Side-chain choices in a minibinder against ribosomal RNA small subunit methyltransferase D

The starting design was a 76-residue minibinder that laid two helices against ribosomal RNA small subunit methyltransferase D from Xanthomonadaceae. All structures and outcomes here were computed, and none was tested by experiment.

Target sequence: MNPRPPGTVRIIAGQLRGSKLPVPDRPGLRPTSDRVRETLFNWLQPKLAGARVLDLFAGTGALGFEAASRGAALVRLVERDPGLAQGLRDSAARLKAAAVAVDTADALTWLQRAPDQAFDLVFLDPPFEAGLWAAAAAALGPWLAPGAWIYVESPQNVVPSLPPGWLPHREGRTREVRYALLRAEGGPLPESAATLQAESTPQGD

Starting design: MLSREEIRALYNYLSAEHKKMNREVEERIDEQIDEAEAEGRDDYEEYEKVFEEFADNINILSIMEDIIYALYRALR

Here is the predicted structure of the unmutated complex.
């Protein structure tokens, strides 16, 4: 049982450690649990300094603000609900989180823009009932820096369809969710010894 | 200078060792967090204590990830 007070989530570490983000009462709006966030950011700690981060379904901003607190150089929060997006801007101003920028937009529409930057780390945590993993993942490619990391959170009973070039490196689960950290290889995958043998010749692939 | 065959062998070996080590480390972390939660120690400070015990393992896994990626790039 998490001891956190209802209606807020706390930034765990970094320059904003201990700061609170509001959690408005909205259907389906739930921050990633304390345990999952702690696990994720321990996985990410060696990767965050100077990183360009995209929080594509920002919600409360718990993931994006944590990344900013831990040294990300740029954190882009995308949130379609104008009220939630304004709350994110208010939090960024209150916390003086200069690395954080907020776009009020539908995530899939936002991804259709011509990319104007690349990201080293993406949080892909869509609302579970919307089923947006495959569409968002398919559209992310032009926005990814070489070797970018992608965090994916989904319900325990859903295995999202993800691009084959996203190779899993870390995985975890609770009773409610599964989550993974994957690395985009940035192009066609190298053939493994097993895959090469199964597919006859390398040039046939 | 490593041959392409040697690079592929290292990539396959390190990828398998990373997967095994990550599973073992996460299982041990989960066991300790489960124990702490059963004792009512379920706040961020208690979680941080558990993760501090495994900091060296987490750093080693991260180094392996960078090496694996460098080997992948060399095979492209």

Binder helix 1 gathered acidic side chains around target Arg35. Helix 2 ran along target Glu38, Asn42 and Pro46, then reached a basic patch formed by target Lys47, Arg170 and Arg183. Each mutant was made from the best binder so far, called the parent.

1. Glu65 to Lys was paired with Asp66 to Arg in helix 2. Glu65 had formed salt bridges with target Lys47 and Arg170, and Asp66 with target Arg183. The pair left a far weaker predicted binder. The mutant could not be placed reliably, probably because two positive charges now faced a basic patch.

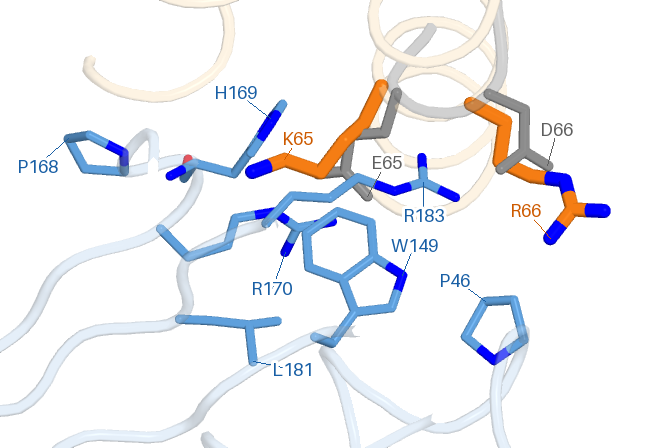
Glu65 to Lys and Asp66 to Arg, overlaid on the parent's pose near target Arg170 and Arg183, with old side chains gray, new ones orange and target residues blue. The close-ups each come from a single predicted structure, whose polar contacts are dashed; some don't hold up in repeat predictions, and the text doesn't count them.

2. Tyr47 to Lys came with Tyr69 to Phe, both in helix 2. Tyr47 had rested against target Asp34, Arg35 and Glu38, while Tyr69 had hydrogen-bonded to the backbone of target Gly147. Versus the parent, this mutant was predicted to bind far better, and both mutations were kept. In a shifted pose, binder Lys47 paired with target Glu38, binder Glu48 paired with target Arg17, and Phe69 lay against target Gly147, Arg183 and Glu185. Better charge matching plausibly helped, though this mutant alone could not divide the credit.

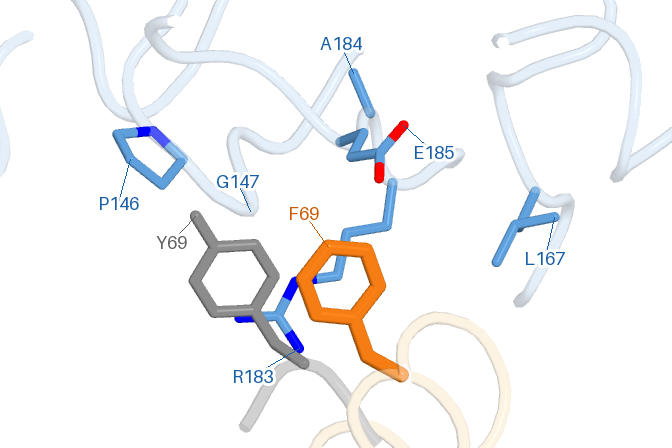
Tyr69 to Phe beside target Gly147, Arg183 and Glu185.

3. Four mutations came together: Glu26 to Val, Asp30 to Trp, Asp34 to Trp and Tyr44 to Met. Glu26 had hydrogen-bonded to target Trp43, both aspartates had paired with target Arg35, and Tyr44 had touched target Ile12, Ala13 and Glu38. Calculations indicated that the set strongly disfavored complex formation. No dependable arrangement emerged, and trading two salt bridges for bulky rings was one likely cause.

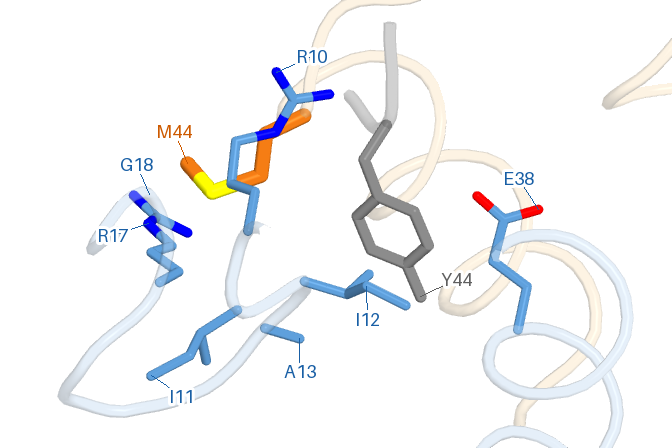
Tyr44 to Met near target Ile12, Ala13 and Glu38.

4. Glu26 to Gln changed the helix 1 residue that leaned on target Trp43 and hydrogen-bonded to it. This mutant was a stronger predicted binder than the parent and replaced it. Gln26 kept both contacts, so they did not explain the gain. Perhaps a neutral amide cost less to shield from water than a carboxylate.

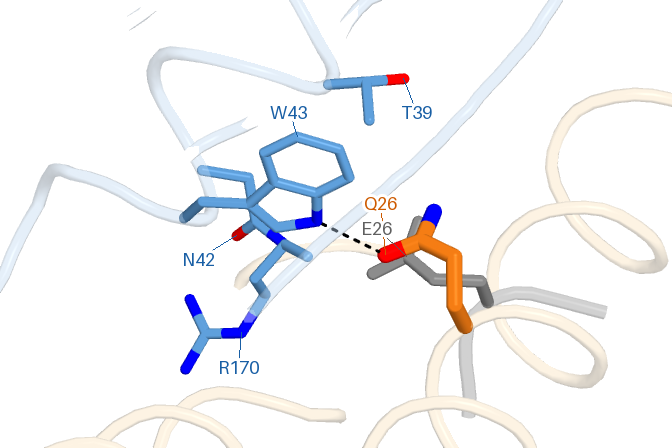
Glu26 to Gln beside target Trp43.

5. Lys47 to Tyr restored the binder's original residue where lysine had formed a salt bridge with target Glu38. The mutation left a much weaker binder in the prediction. The ring returned to target Asp34, Arg35 and Glu38 but offered those acids no countercharge. This suggested that lysine had supplied much of the gain in mutant 2.

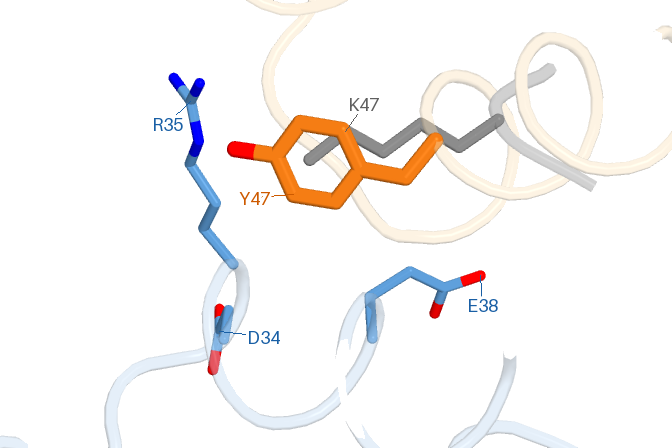
Binder Lys47 to Tyr against target Asp34, Arg35 and Glu38.

6. Arg4 to Ser accompanied Asp34 to Glu in binder helix 1. Arg4 had touched target Leu196, and the aspartate had paired with target Arg35. Compared with the parent, the mutant was modelled to bind worse. Ser4 made no lasting contact, and the longer Glu34 only grazed target Arg35 despite keeping its charge. Either loss could have been responsible.

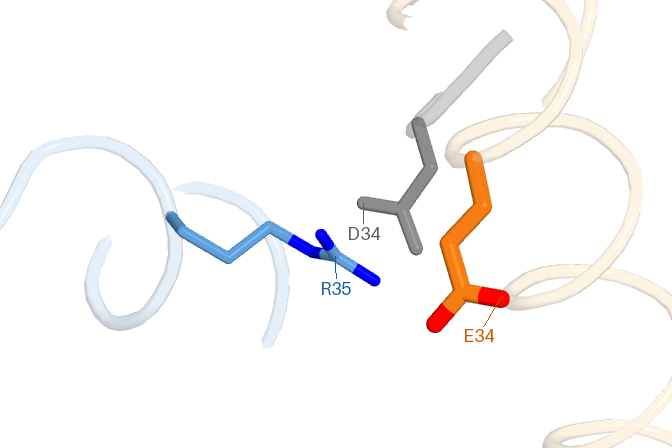
Binder Asp34 to Glu beside target Arg35.

7. Phe51 to Asp replaced a helix 2 ring that had lain against target Glu38 and Asn42. The calculations showed complex formation to be heavily disfavored. The binder moved, leaving Asp51 near target Glu38 and binder Lys47 near target Arg10. Lost packing and two like-charge pairings probably made aspartate costly in this parent.

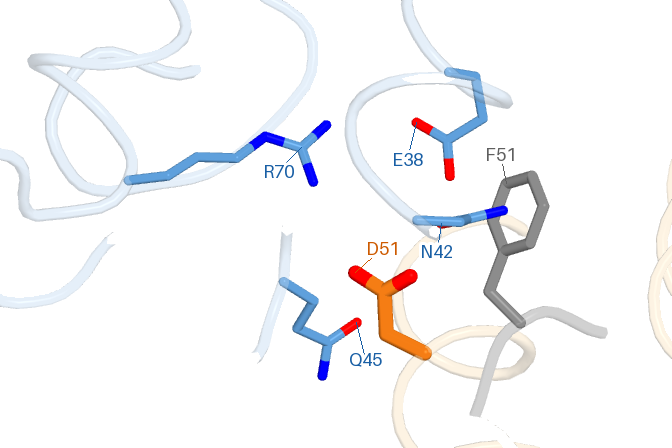
Phe51 to Asp among target Glu38, Asn42, Gln45 and Arg70.

8. Asp30 to Pro was combined with Tyr72 to Phe. Asp30 had paired with target Arg35, and Tyr72 had hydrogen-bonded to the backbone of target Glu185 and Gly186. The mutant was a far weaker predicted binder than the parent. The pose changed, Pro30 scarcely reached target Arg35, and Phe72 settled on target Leu167. Besides removing a salt bridge, proline may have distorted helix 1, since it lacks the backbone hydrogen-bond donor that helices use.

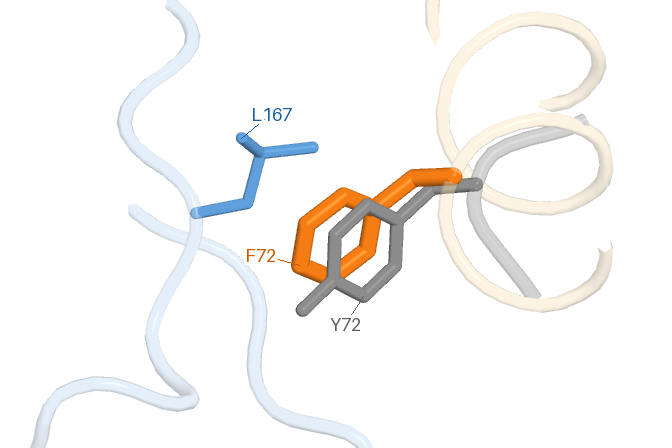
Tyr72 to Phe near target Leu167, with the parent overlaid on the new pose.

9. Lys47 to Tyr came with Glu65 to Asp. The binder's lysine had paired with target Glu38, and its glutamate with target Lys47 and Arg170. Together the mutations left a weaker predicted binder. Tyr47 again gave up the salt bridge, whereas Asp65 kept both of its own and added a hydrogen bond to target His169. The loss was smaller than with Tyr47 alone, hinting that the shorter acid was tolerated or even helpful.

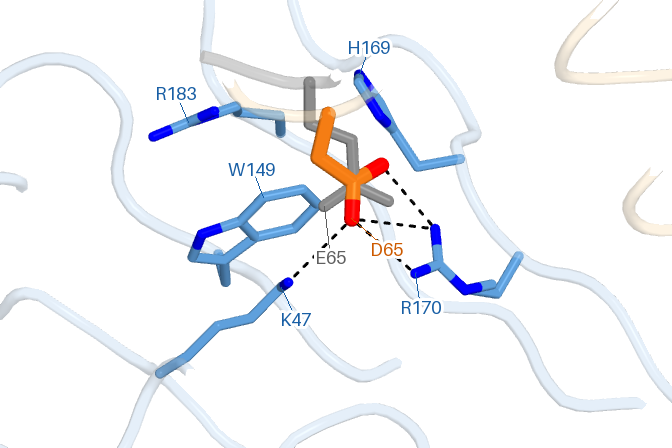
Glu65 to Asp among target Lys47, His169 and Arg170.

10. Tyr11 to Leu altered a helix 1 residue that had touched target Leu189. Versus the parent, the mutant was expected to bind about equally well, and it was not carried forward. Leu11 had no persistent partner, which suggested that this peripheral contact mattered little.

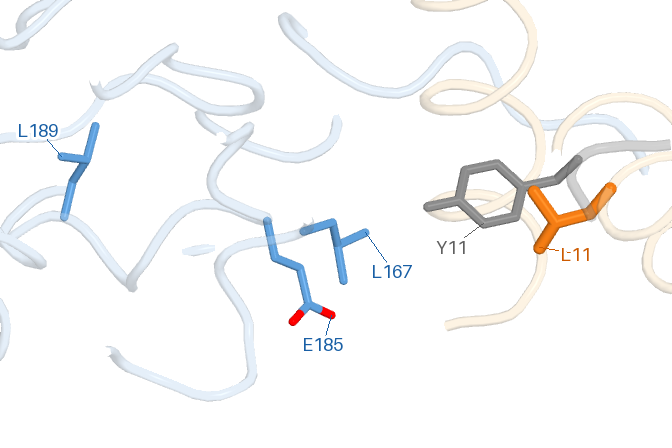
Tyr11 to Leu near target Leu167, Glu185 and Leu189.

11. Lys47 to Gln put a neutral amide where the binder had paired with target Glu38. Calculations indicated that it greatly disfavored complex formation. Gln47 only brushed that glutamate, and binder Tyr44 lost contact with it. Tyrosine had also fared poorly, so this parent appeared to depend on the positive charge.

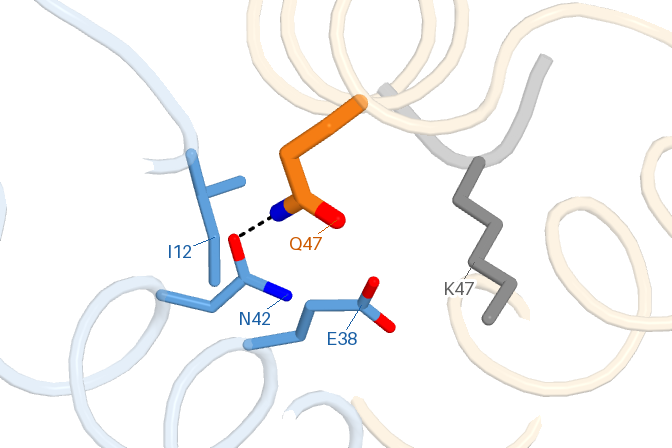
Binder Lys47 to Gln near target Ile12, Glu38 and Asn42.

12. Asp43 to Glu, Lys47 to Tyr, Val50 to Ile and Phe51 to Asp were combined in binder helix 2. Asp43 and Val50 had lacked stable contacts, the lysine had paired with target Glu38, and Phe51 had touched target Glu38 and Asn42. This mutant was a stronger predicted binder than the parent, and all four mutations were kept. The binder shifted, and Asp51, though still near target Glu38, formed a salt bridge with target Arg70 and hydrogen bonds with target Asn42 and Gln45. Tyr47 lay against target Ile12 and Glu38, Ile50 made only glancing contact, and Glu43 sat near the like-charged target Asp34. Two mutations that had each hurt alone thus belonged to a favorable set, perhaps because the new pose gave Asp51 polar partners without pushing a lysine toward target Arg10.

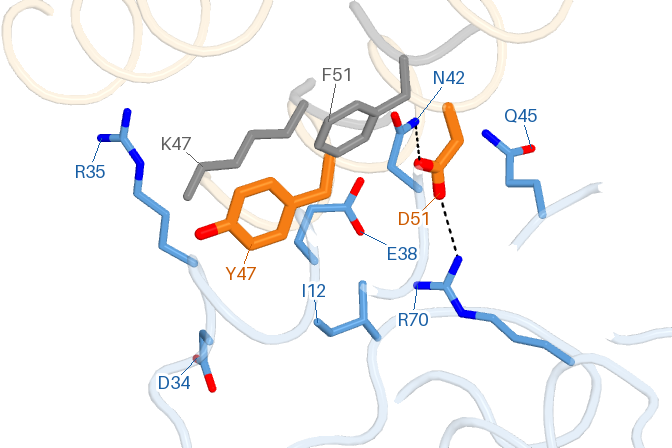
Binder Phe51 to Asp and Lys47 to Tyr among target Ile12, Glu38, Asn42, Gln45 and Arg70.

13. Asp51 to Gln changed the residue that had engaged target Asn42, Gln45 and Arg70. It left the binder weaker in the prediction. Gln51 hydrogen-bonded to target Glu38 instead. Relieving the repulsion there apparently did not repay the loss of the salt bridge and its neighboring hydrogen bonds.

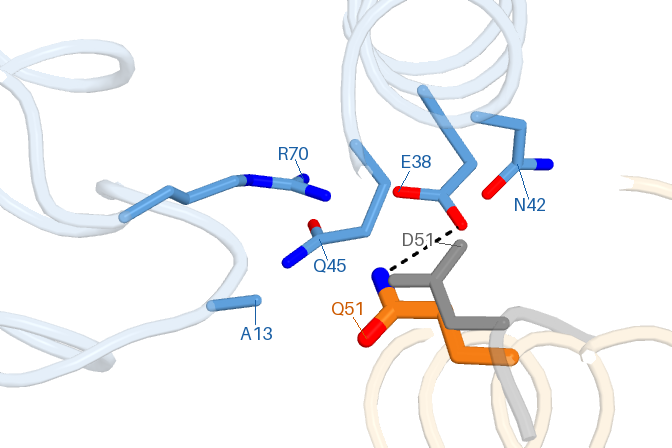
Asp51 to Gln near target Glu38, Asn42, Gln45 and Arg70.

14. Glu43 to His was paired with Tyr44 to Glu. Glu43 had sat near target Asp34, while Tyr44 had hydrogen-bonded to that aspartate and covered target Arg10 and Ile12. Relative to the parent, the mutant was computed to bind worse. In an altered pose, His43 had no regular partner and Glu44 paired with target Arg10. The new salt bridge probably could not replace the ring's packing, although neither mutation was tested alone.

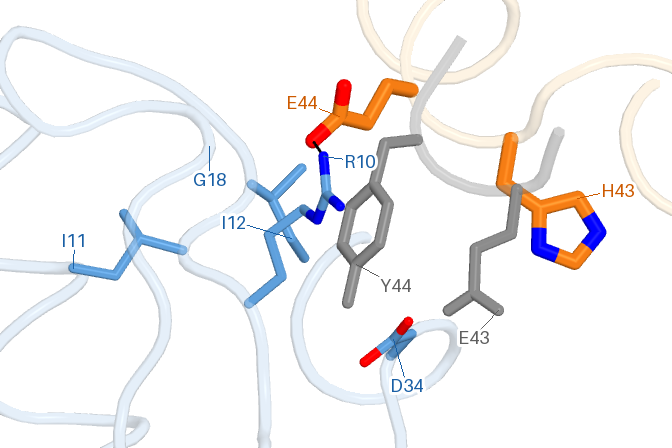
Tyr44 to Glu and Glu43 to His near target Arg10, Ile12 and Asp34.

15. Asn22 to Glu, Asp51 to Phe, Ala55 to Arg and Ala70 to Ile came together. Asn22 had hydrogen-bonded to target Arg170, and Asp51 had engaged target Asn42, Gln45 and Arg70. Ala55 had grazed target Gln45, and Ala70 had made no lasting contact. Calculations indicated that the set strongly disfavored complex formation. The binder moved, Glu22 paired with target Arg170, Phe51 touched target Thr39 and Asn42, Arg55 hydrogen-bonded to target Asn42, and Ile70 stayed unengaged. Losing the Asp51 network plausibly outweighed these additions.

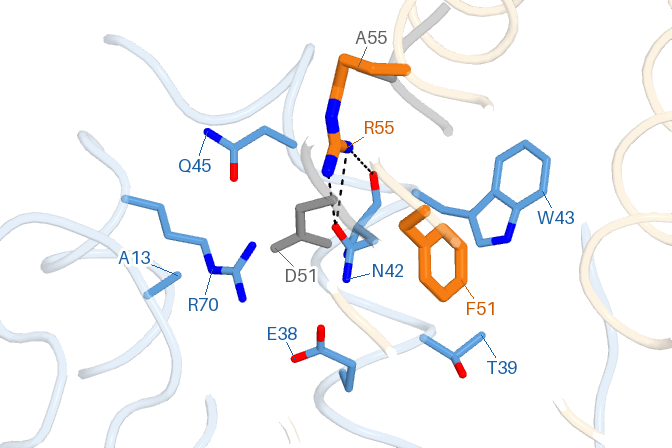
Asp51 to Phe and Ala55 to Arg near target Thr39, Asn42, Gln45 and Arg70.

The best design overall was mutant 12, predicted to bind far better than the start, with a confidently modelled interface. It carried Glu26 to Gln, Asp43 to Glu, Val50 to Ile, Phe51 to Asp and Tyr69 to Phe, while position 47 had returned to tyrosine.

Final design: MLSREEIRALYNYLSAEHKKMNREVQERIDEQIDEAEAEGRDEYEEYEKIDEEFADNINILSIMEDIIFALYRALR

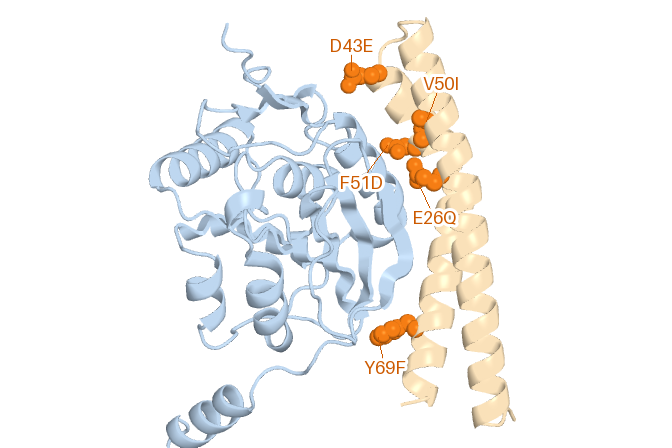
The whole final complex, with the target pale blue, the binder pale orange and side chains that differ from the start as orange spheres.

The predictions favored a binder that met the target's basic residues with acids: aspartates at binder positions 30 and 34 for target Arg35, and acids at 65 and 66 for target Lys47, Arg170 and Arg183. They preferred a neutral Gln26 against target Trp43. The best design also placed Tyr44 on target Arg10 and Ile12 and Phe69 near target Gly147, though these rings, like those acids, were changed only in combinations.

Binder positions 47 and 51 were best chosen together. With Phe51, the predictions favored a lysine at 47 to meet target Glu38. Better still was Tyr47 with an Asp51 that reached target Arg70, seen alongside Glu43 and Ile50. The predictions disfavored mutants that mixed these two arrangements, put positive charges at 65 and 66, or replaced the aspartates facing target Arg35 with bulky rings or proline.